Client: A lone cysteine sits in a helix at the site on my target, a putative pyridoxamine 5'-phosphate oxidase domain protein from Angustibacter sp. Root456.

The target sequence is: MDAEHCRYLLASVRVARVAFVDGGRPRIVVMNHRTDGDDVLLRTDVDARLAALTEGGASVPVELEVDSVSSAGRSGWSVIASGSLERDDDAPESHLPLPWRSGATDVVLRLRVEQIRGLQVTKADDLHDGAGDVSPRD

My starting minibinder, 88 residues long, is: STIIAELQTPVPRITRKKDGTIIRELTYTRRRYNLNTPEGRRRFREDLERELRNAGIRITRTPDQVVVVKKKVRVKIGNKFYNFFYSQ

Predicted structure:
Amino acid sequence: MDAEHCRYLLASVRVARVAFVDGGRPRIVVMNHRTDGDDVLLRTDVDARLAALTEGGASVPVELEVDSVSSAGRSGWSVIASGSLERDDDAPESHLPLPWRSGATDVVLRLRVEQIRGLQVTKADDLHDGAGDVSPRD
Amino acid sequence: STIIAELQTPVPRITRKKDGTIIRELTYTRRRYNLNTPEGRRRFREDLERELRNAGIRITRTPDQVVVVKKKVRVKIGNKFYNFFYSQ
């Protein structure tokens, strides 16, 4: 597993969890995201806490997490991108994620990624015990 | 213009369990250095020498030059060249 694979996985899903500190309390918000080179672009409502925390060019430390796990939770992957979140009013519209909801005034935020942590769990053979009893379901 | 070197430090780990489960982990850190300043050059040299030492590469003197080629920083130490990735 290398950095390019983590970037691929990060780009393979549309929704991320963003963790930050606000007034000494940890917060998590869910957002659509889109990778942009080594960075991640987000859109948020102008009334959201992340919009307020990034006003005036302020930089916010965040952890952005994406994952895909089986319903049983035994196989899957996760990617965590750590870095600083800032406003990016100059990002091209074609690079932005789709809005989470329509009708809101959006603020564009850029995550400048400083660290990536990837985890992948793979079961070697889920069919081992079922050699004579394989479900026909996908 | 500003010349930025980037030292990319991947730390992979693979765990293989007896039940056949494979766990692949990566921690990947990016450190950036402004090579237009003496302090940026010093910090890059120090971190580069540490990473080379950790890789078992003997360091006998400071880098003689830094050459940026494509997505790499090529560093000459004595008569040897070492390649490190960079981002624009």
């Amino acid at each position: 597993m290398d950095a390019e694979h983590c970037r691929y996985l990060l780009a393979s899903v549309r929704v991320a969890r963003v963790a930050f500190v606000d007034g000494g309390r940890p917060r998590i918000v869910v957002m659509n995201h889109r990778t942009d080179g080594d960075d991640v672009l987000l859109r948020t409502d102008v009334d959201a806490r992340l919009a307020a925390l990034t006003e005036g060019g302020a930089s916010v430390p965040v952890e952005l997490e994406v994952d895909s796990v089986s319903s049983a939770g035994r196989s899957g992957w996760s990617v965590i991108a750590s870095g600083s979140l800032e406003r990016d009013d100059d990002a091209p519209e074609s690079h932005l994620p789709l809005p989470w909801r329509s009708g809101a005034t959006d603020v564009v935020l850029r995550l400048r990624v400083e660290q990536i942590r990837g985890l992948q769990v793979t079961k070697a053979d889920d069919l081992h015990d079922g050699a004579g009893d394989v479900s026909p379901r996908d | 213009s500003t010349i930025i070197a980037e030292l990319q430090t991947p730390v992979p780990r693979i765990t293989r369990k007896k039940d056949g489960t494979i766990i692949r982990e990566l921690t990947y850190t990016r450190r950036r250095y402004n090579l237009n300043t003496p302090e940026g050059r010093r910090r890059f040299r120090e971190d580069l020498e540490r990473e080379l030492r950790n890789a078992g590469i003997r360091i006998t003197r400071t880098p003689d030059q830094v050459v940026v080629v494509k997505k790499k920083v090529r560093v000459k130490i004595g008569n040897k060249f070492y390649n490190f990735f960079y981002s624009q």

Consultant: Every structure here, and every gain, loss or tie, is a computational estimate rather than a measurement.

Client: What does G20I+L26S+T27L do?

Consultant: It is predicted to diminish binding. All three replacements lie in the binder's second strand. Neither the start nor the variant can be placed reliably on the target, so contacts cannot explain the drop. The start remains the parent sequence, the one each step builds on until something beats it.

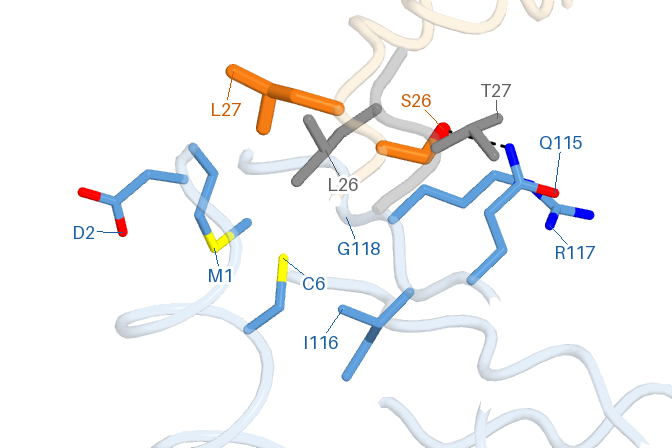
Binder replacements L26S and T27L, old side chains gray and new ones orange, with target residues including Cys6 and Arg117 in blue. Here and below, any dashes link polar atoms that lie close in one sampled model; a bond that most other predictions lack is treated as absent in the text.

Client: And R24Q+E25A+T29V?

Consultant: Predicted affinity falls. The same strand gives up two charges and a hydroxyl, but without a dependable binding geometry the cause stays open.

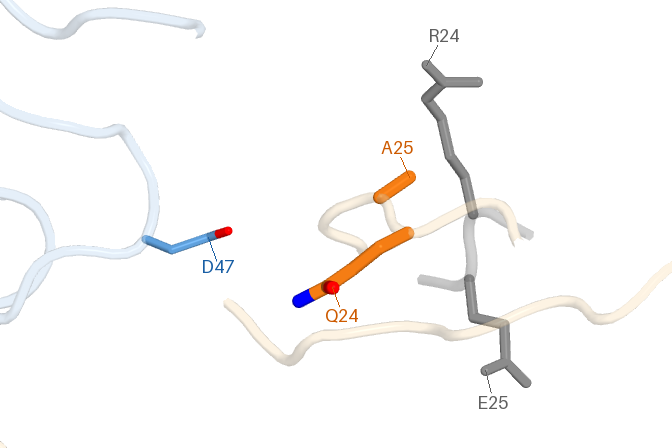
R24Q and E25A near target Asp47, with the old binder overlaid on the new pose.

Client: How does I57E+I59T+Q65E fare?

Consultant: It comes out far ahead in the prediction and becomes the parent sequence. The binder now docks convincingly, pairing its second strand with the target strand from Glu114 to Thr122 through backbone hydrogen bonds.

Yet the new residues, in the third and fourth strands, make no lasting target contact. Trading isoleucines for polar side chains may favor a different fold or orientation, but no single replacement can take the credit.

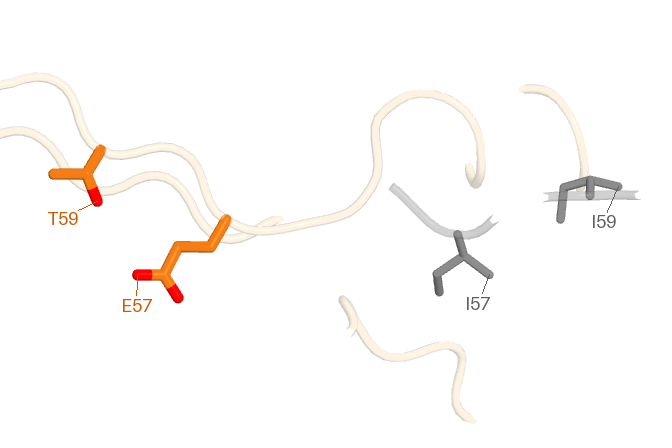
I57E and I59T, with the old binder overlaid on the new pose and no target residue close enough to draw.

Client: What about I22Y+E25K+Y28L?

Consultant: Computed binding goes down sharply, and the docking becomes uncertain. In the parent, Ile22 shares a backbone hydrogen bond with target Thr122, and Glu25 rests against target Leu119. Binder Tyr28 lies against target Ala3 and Ile116, pairing backbones with the latter. Losing its ring could loosen that fit, though the charge reversal or the bulk at 22 could also be responsible.

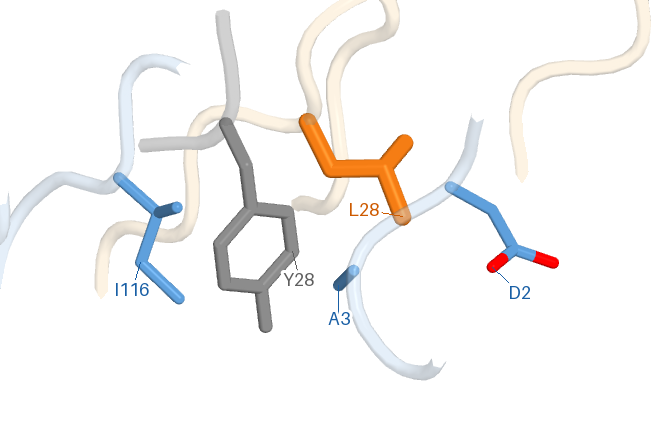
Y28L near target Asp2, Ala3 and Ile116, with the variant overlaid on the parent's pose.

Client: What happens with G20S+T21I+T27S?

Consultant: This step is far inferior by the score, with no trustworthy placement. The parent's Gly20 grazes target Thr122 and Ala124, its Thr21 meets target Lys123, and its Thr27 meets target Arg117. Glycine permits unusual backbone angles, and threonine favors strands more than serine does, so the pairing strand may lose its shape.

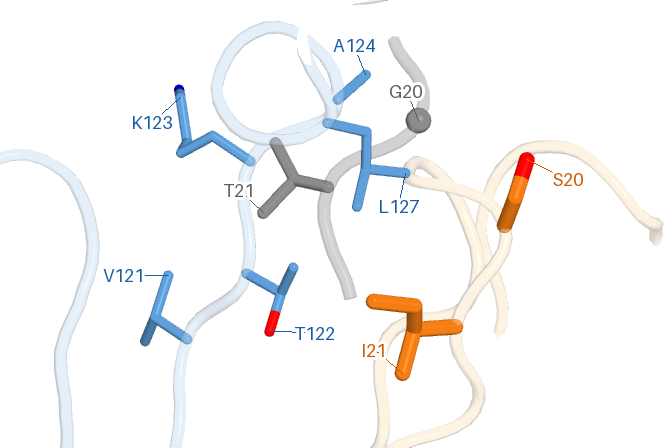
T21I and G20S near target Thr122, Lys123 and Ala124, with the variant overlaid on the parent's pose.

Client: And L26F+Y28F+R30E?

Consultant: It comes out behind in the prediction, though still docked. Binder Phe26 keeps leucine's contacts with target Met1, Asp2, Ala3 and Cys6. Binder Phe28 stops packing against target Ile116, while binder Thr27 picks up target Gln115.

The parent's Arg30 forms a salt bridge with target Asp38 and a hydrogen bond to the backbone of target Val113. Glu30 keeps only the backbone pairing with target Glu114. An acid facing this acidic patch is a plausible culprit, but this step doesn't isolate it.

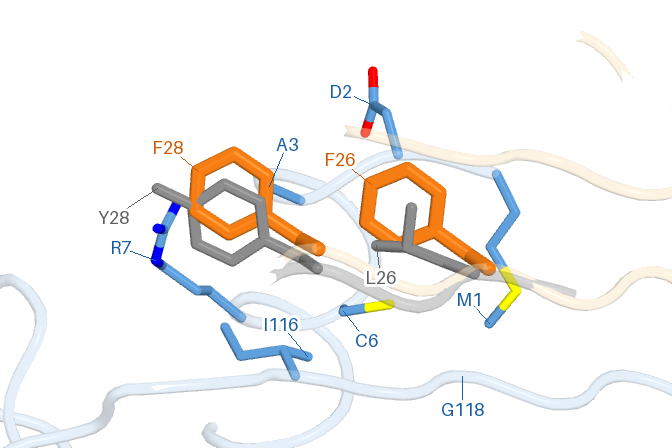
L26F and Y28F with target residues including Ala3, Cys6 and Ile116.

Client: What does I23H+R24Q+L26E give?

Consultant: Predicted affinity falls steeply, and no reliable complex emerges. The parent's Ile23 leans on target Val121, while its Arg24 and Leu26 pair backbones with target Gln120 and Gly118, respectively. Glutamate at 26 would bring a charge against target Ala3 and Cys6, near the like charge of Asp2, which is probably costly.

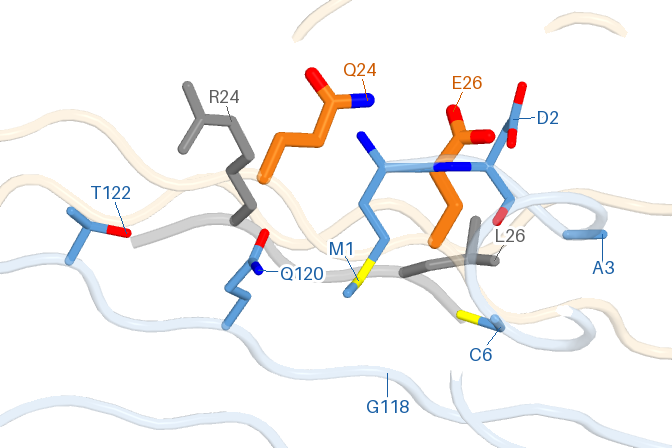
L26E and R24Q near target Asp2, Cys6 and Gln120, with the variant overlaid on the parent's pose.

Client: How about K17W+I23V+L26N?

Consultant: It is predicted to diminish binding greatly, leaving the placement unresolved. Binder Lys17, in the first strand, has no stable target contact to lose. Valine offers target Val121 less surface than isoleucine, and asparagine, though close to leucine in size, may be too polar beside target Cys6.

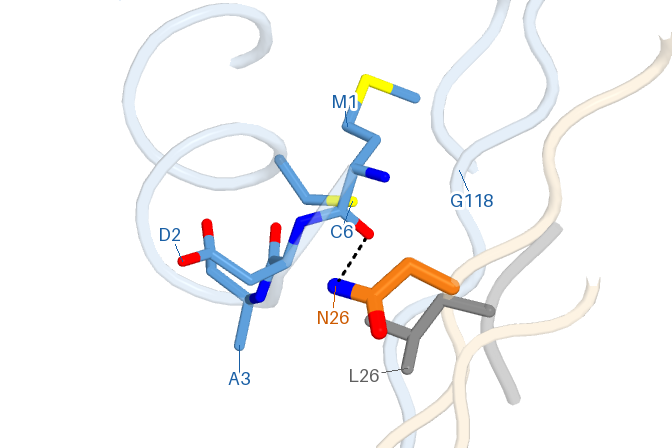
L26N with target Met1, Asp2, Ala3, Cys6 and Gly118.

Client: And L26E+T27Q+R32D?

Consultant: That lands far behind in the prediction, again without credible docking. It alters the binder residues touching target Cys6 and Arg117, and reverses the charge of Arg32, which sits further along the strand without a regular partner. Every variant with a polar residue at 26 has fared worse, suggesting a hydrophobic preference, although each carries other replacements too.

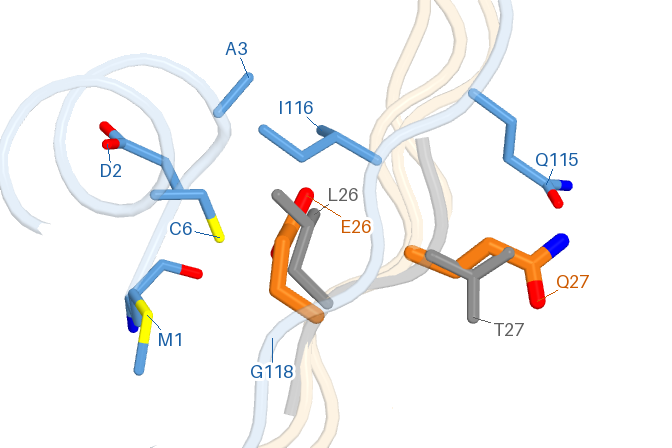
L26E and T27Q with target residues including Asp2, Cys6 and Gln115.

Client: What does P10E do?

Consultant: It is predicted to boost binding and joins the parent sequence. Pro10, in the binder's first strand, has no persistent target contact. Glu10 lies against target Asp2 and hydrogen bonds to the backbone of target Ala3.

Carboxylates suit the exposed amides at the start of a helix, which may outweigh repulsion from Asp2. Removing proline might also regularize the strand. Elsewhere, binder Glu6 now approaches the like charge of target Asp38, binder Thr21 leaves target Lys123, and binder Thr29 loses a hydrogen bond to target Gln115.

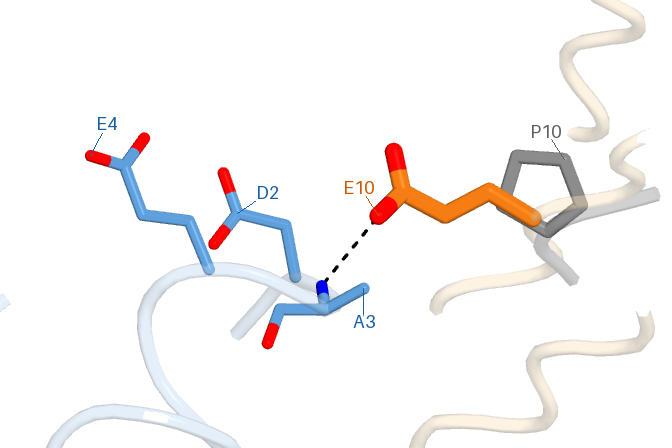
P10E with target Asp2, Ala3 and Glu4.

Client: What about K80R?

Consultant: Computed binding is essentially unchanged, so the parent stays. This fifth-strand position keeps its positive charge, and neither side chain engages the target. Binder Glu6 is no longer close to target Asp38, with no evident benefit.

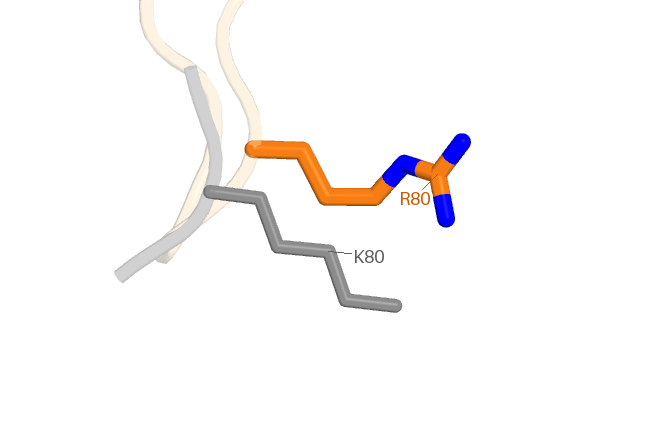
K80R, with no target residue near enough to draw.

Client: And V68T?

Consultant: Predicted affinity holds level, and the replacement isn't kept. Threonine adds polarity to the fourth strand while preserving valine's branched shape, and neither residue has a consistent target partner.

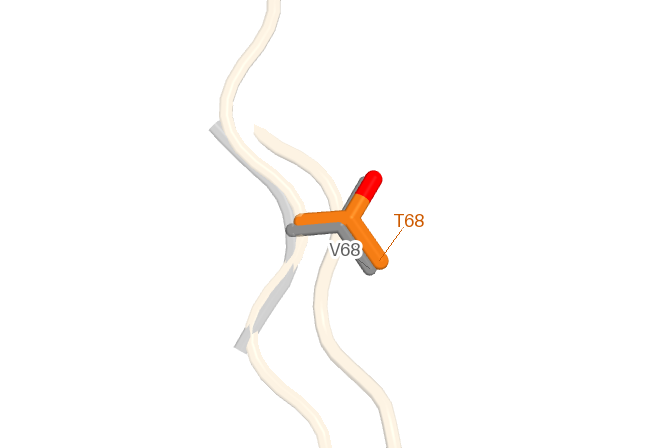
V68T, with no target residue in drawing range.

Client: How does V66T+K80R+Q88N compare?

Consultant: It roughly ties by the score and is set aside. These mild replacements, in the fourth strand, fifth strand and terminal loop, lie off the interface before and after. Binder Thr21 regains target Lys123, to little apparent effect.

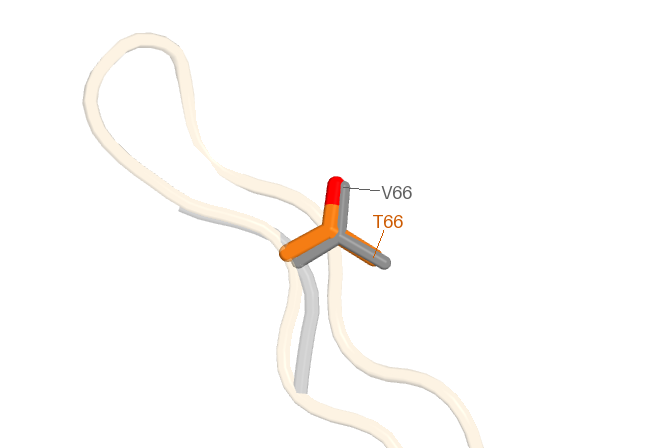
V66T, with no target residue close enough to show.

Client: What happens with K71Y?

Consultant: The prediction is about even, so the parent stands. Neither lysine nor the aromatic ring settles against the target from this fourth-strand position. Binder Thr21 again meets target Lys123, and binder Glu6 parts from target Asp38.

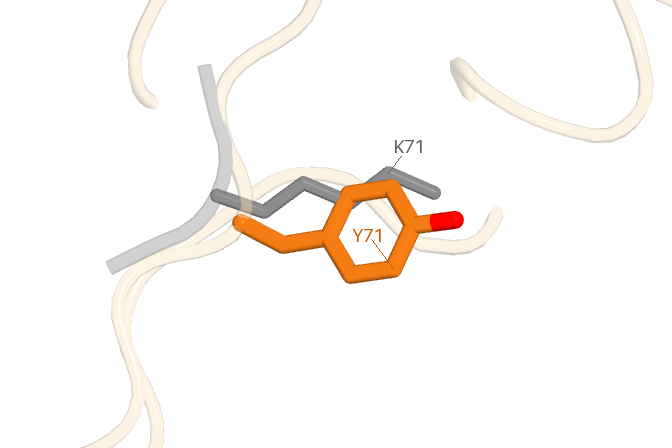
K71Y, with no target residue near enough to appear.

Client: And T9I?

Consultant: Computed binding stays about the same, and Thr9 is retained. Despite adjoining binder Glu10, neither residue at 9 holds a target contact. Binder Thr29 recovers its bond to target Gln115, and the like-charge approaches to target Asp2 and Asp38 disappear, suggesting these details carry little weight.

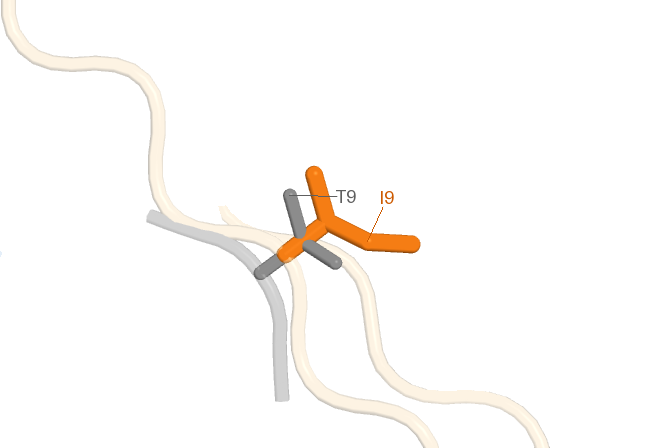
T9I, with no target residue within drawing distance.

Client: What does R30Y do?

Consultant: Predicted affinity falls. In this parent, Arg30 forms salt bridges with target Asp38 and Asp39 and bonds to the backbone of target Val113. Tyrosine loses these, keeping only the packing and backbone pairing with target Glu114, and binder Tyr28 stops packing against target Ile116. Since this replacement comes alone, it supports the inference that the acidic patch prefers a long, positive side chain, as R30E also suggests.

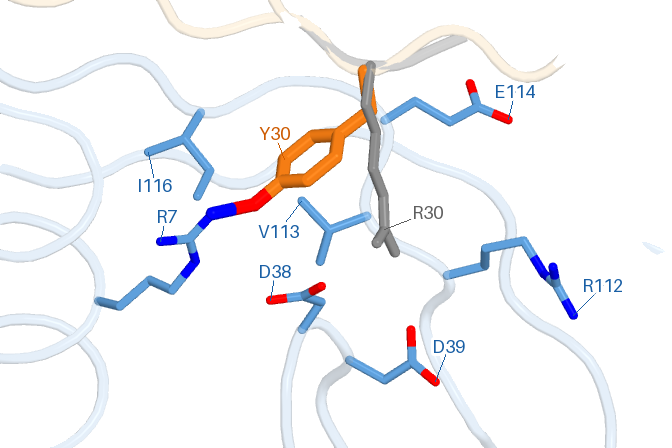
R30Y with target residues including Asp38, Asp39, Val113 and Glu114.

Client: Which design is best overall?

Consultant: The one carrying P10E+I57E+I59T+Q65E, which has a confidently modelled interface and is far superior to the start by the score.

Its sequence is: STIIAELQTEVPRITRKKDGTIIRELTYTRRRYNLNTPEGRRRFREDLERELRNAGERTTRTPDEVVVVKKKVRVKIGNKFYNFFYSQ

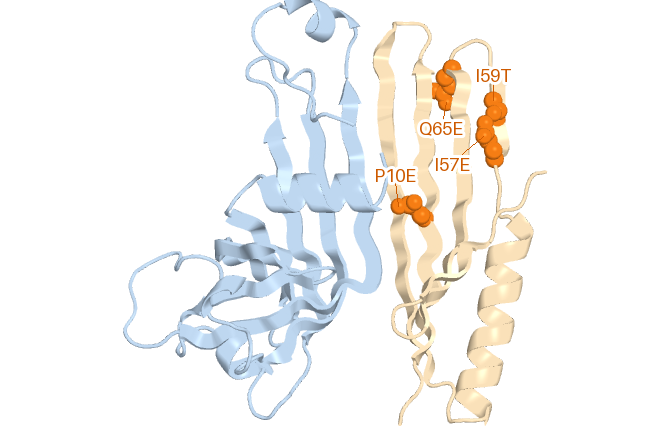
The whole final complex, target pale blue and binder pale orange, with side chains that differ from the start as orange spheres.

Client: So what does this target want from a binder?

Consultant: The predictions favor a strand whose backbone, at binder positions 22, 24, 26, 28 and 30, pairs with the target from Thr122 back to Glu114. Along it, they favor hydrophobic Leu26 against target Ala3 and Cys6, Tyr28 against target Ala3 and Ile116, and positive Arg30 at target Asp38 and Asp39. Binder Ile23 and Glu25 cover target Val121 and Leu119, while binder Glu10 accepts a hydrogen bond at the start of the target helix. Of these side-chain preferences, only those at 10 and 30 rest on single replacements.

Away from the interface, the predictions favor keeping binder Glu57, Thr59 and Glu65 together. They argue against polar residues at 26, giving up arginine at 30, and changing several residues of the pairing strand at once.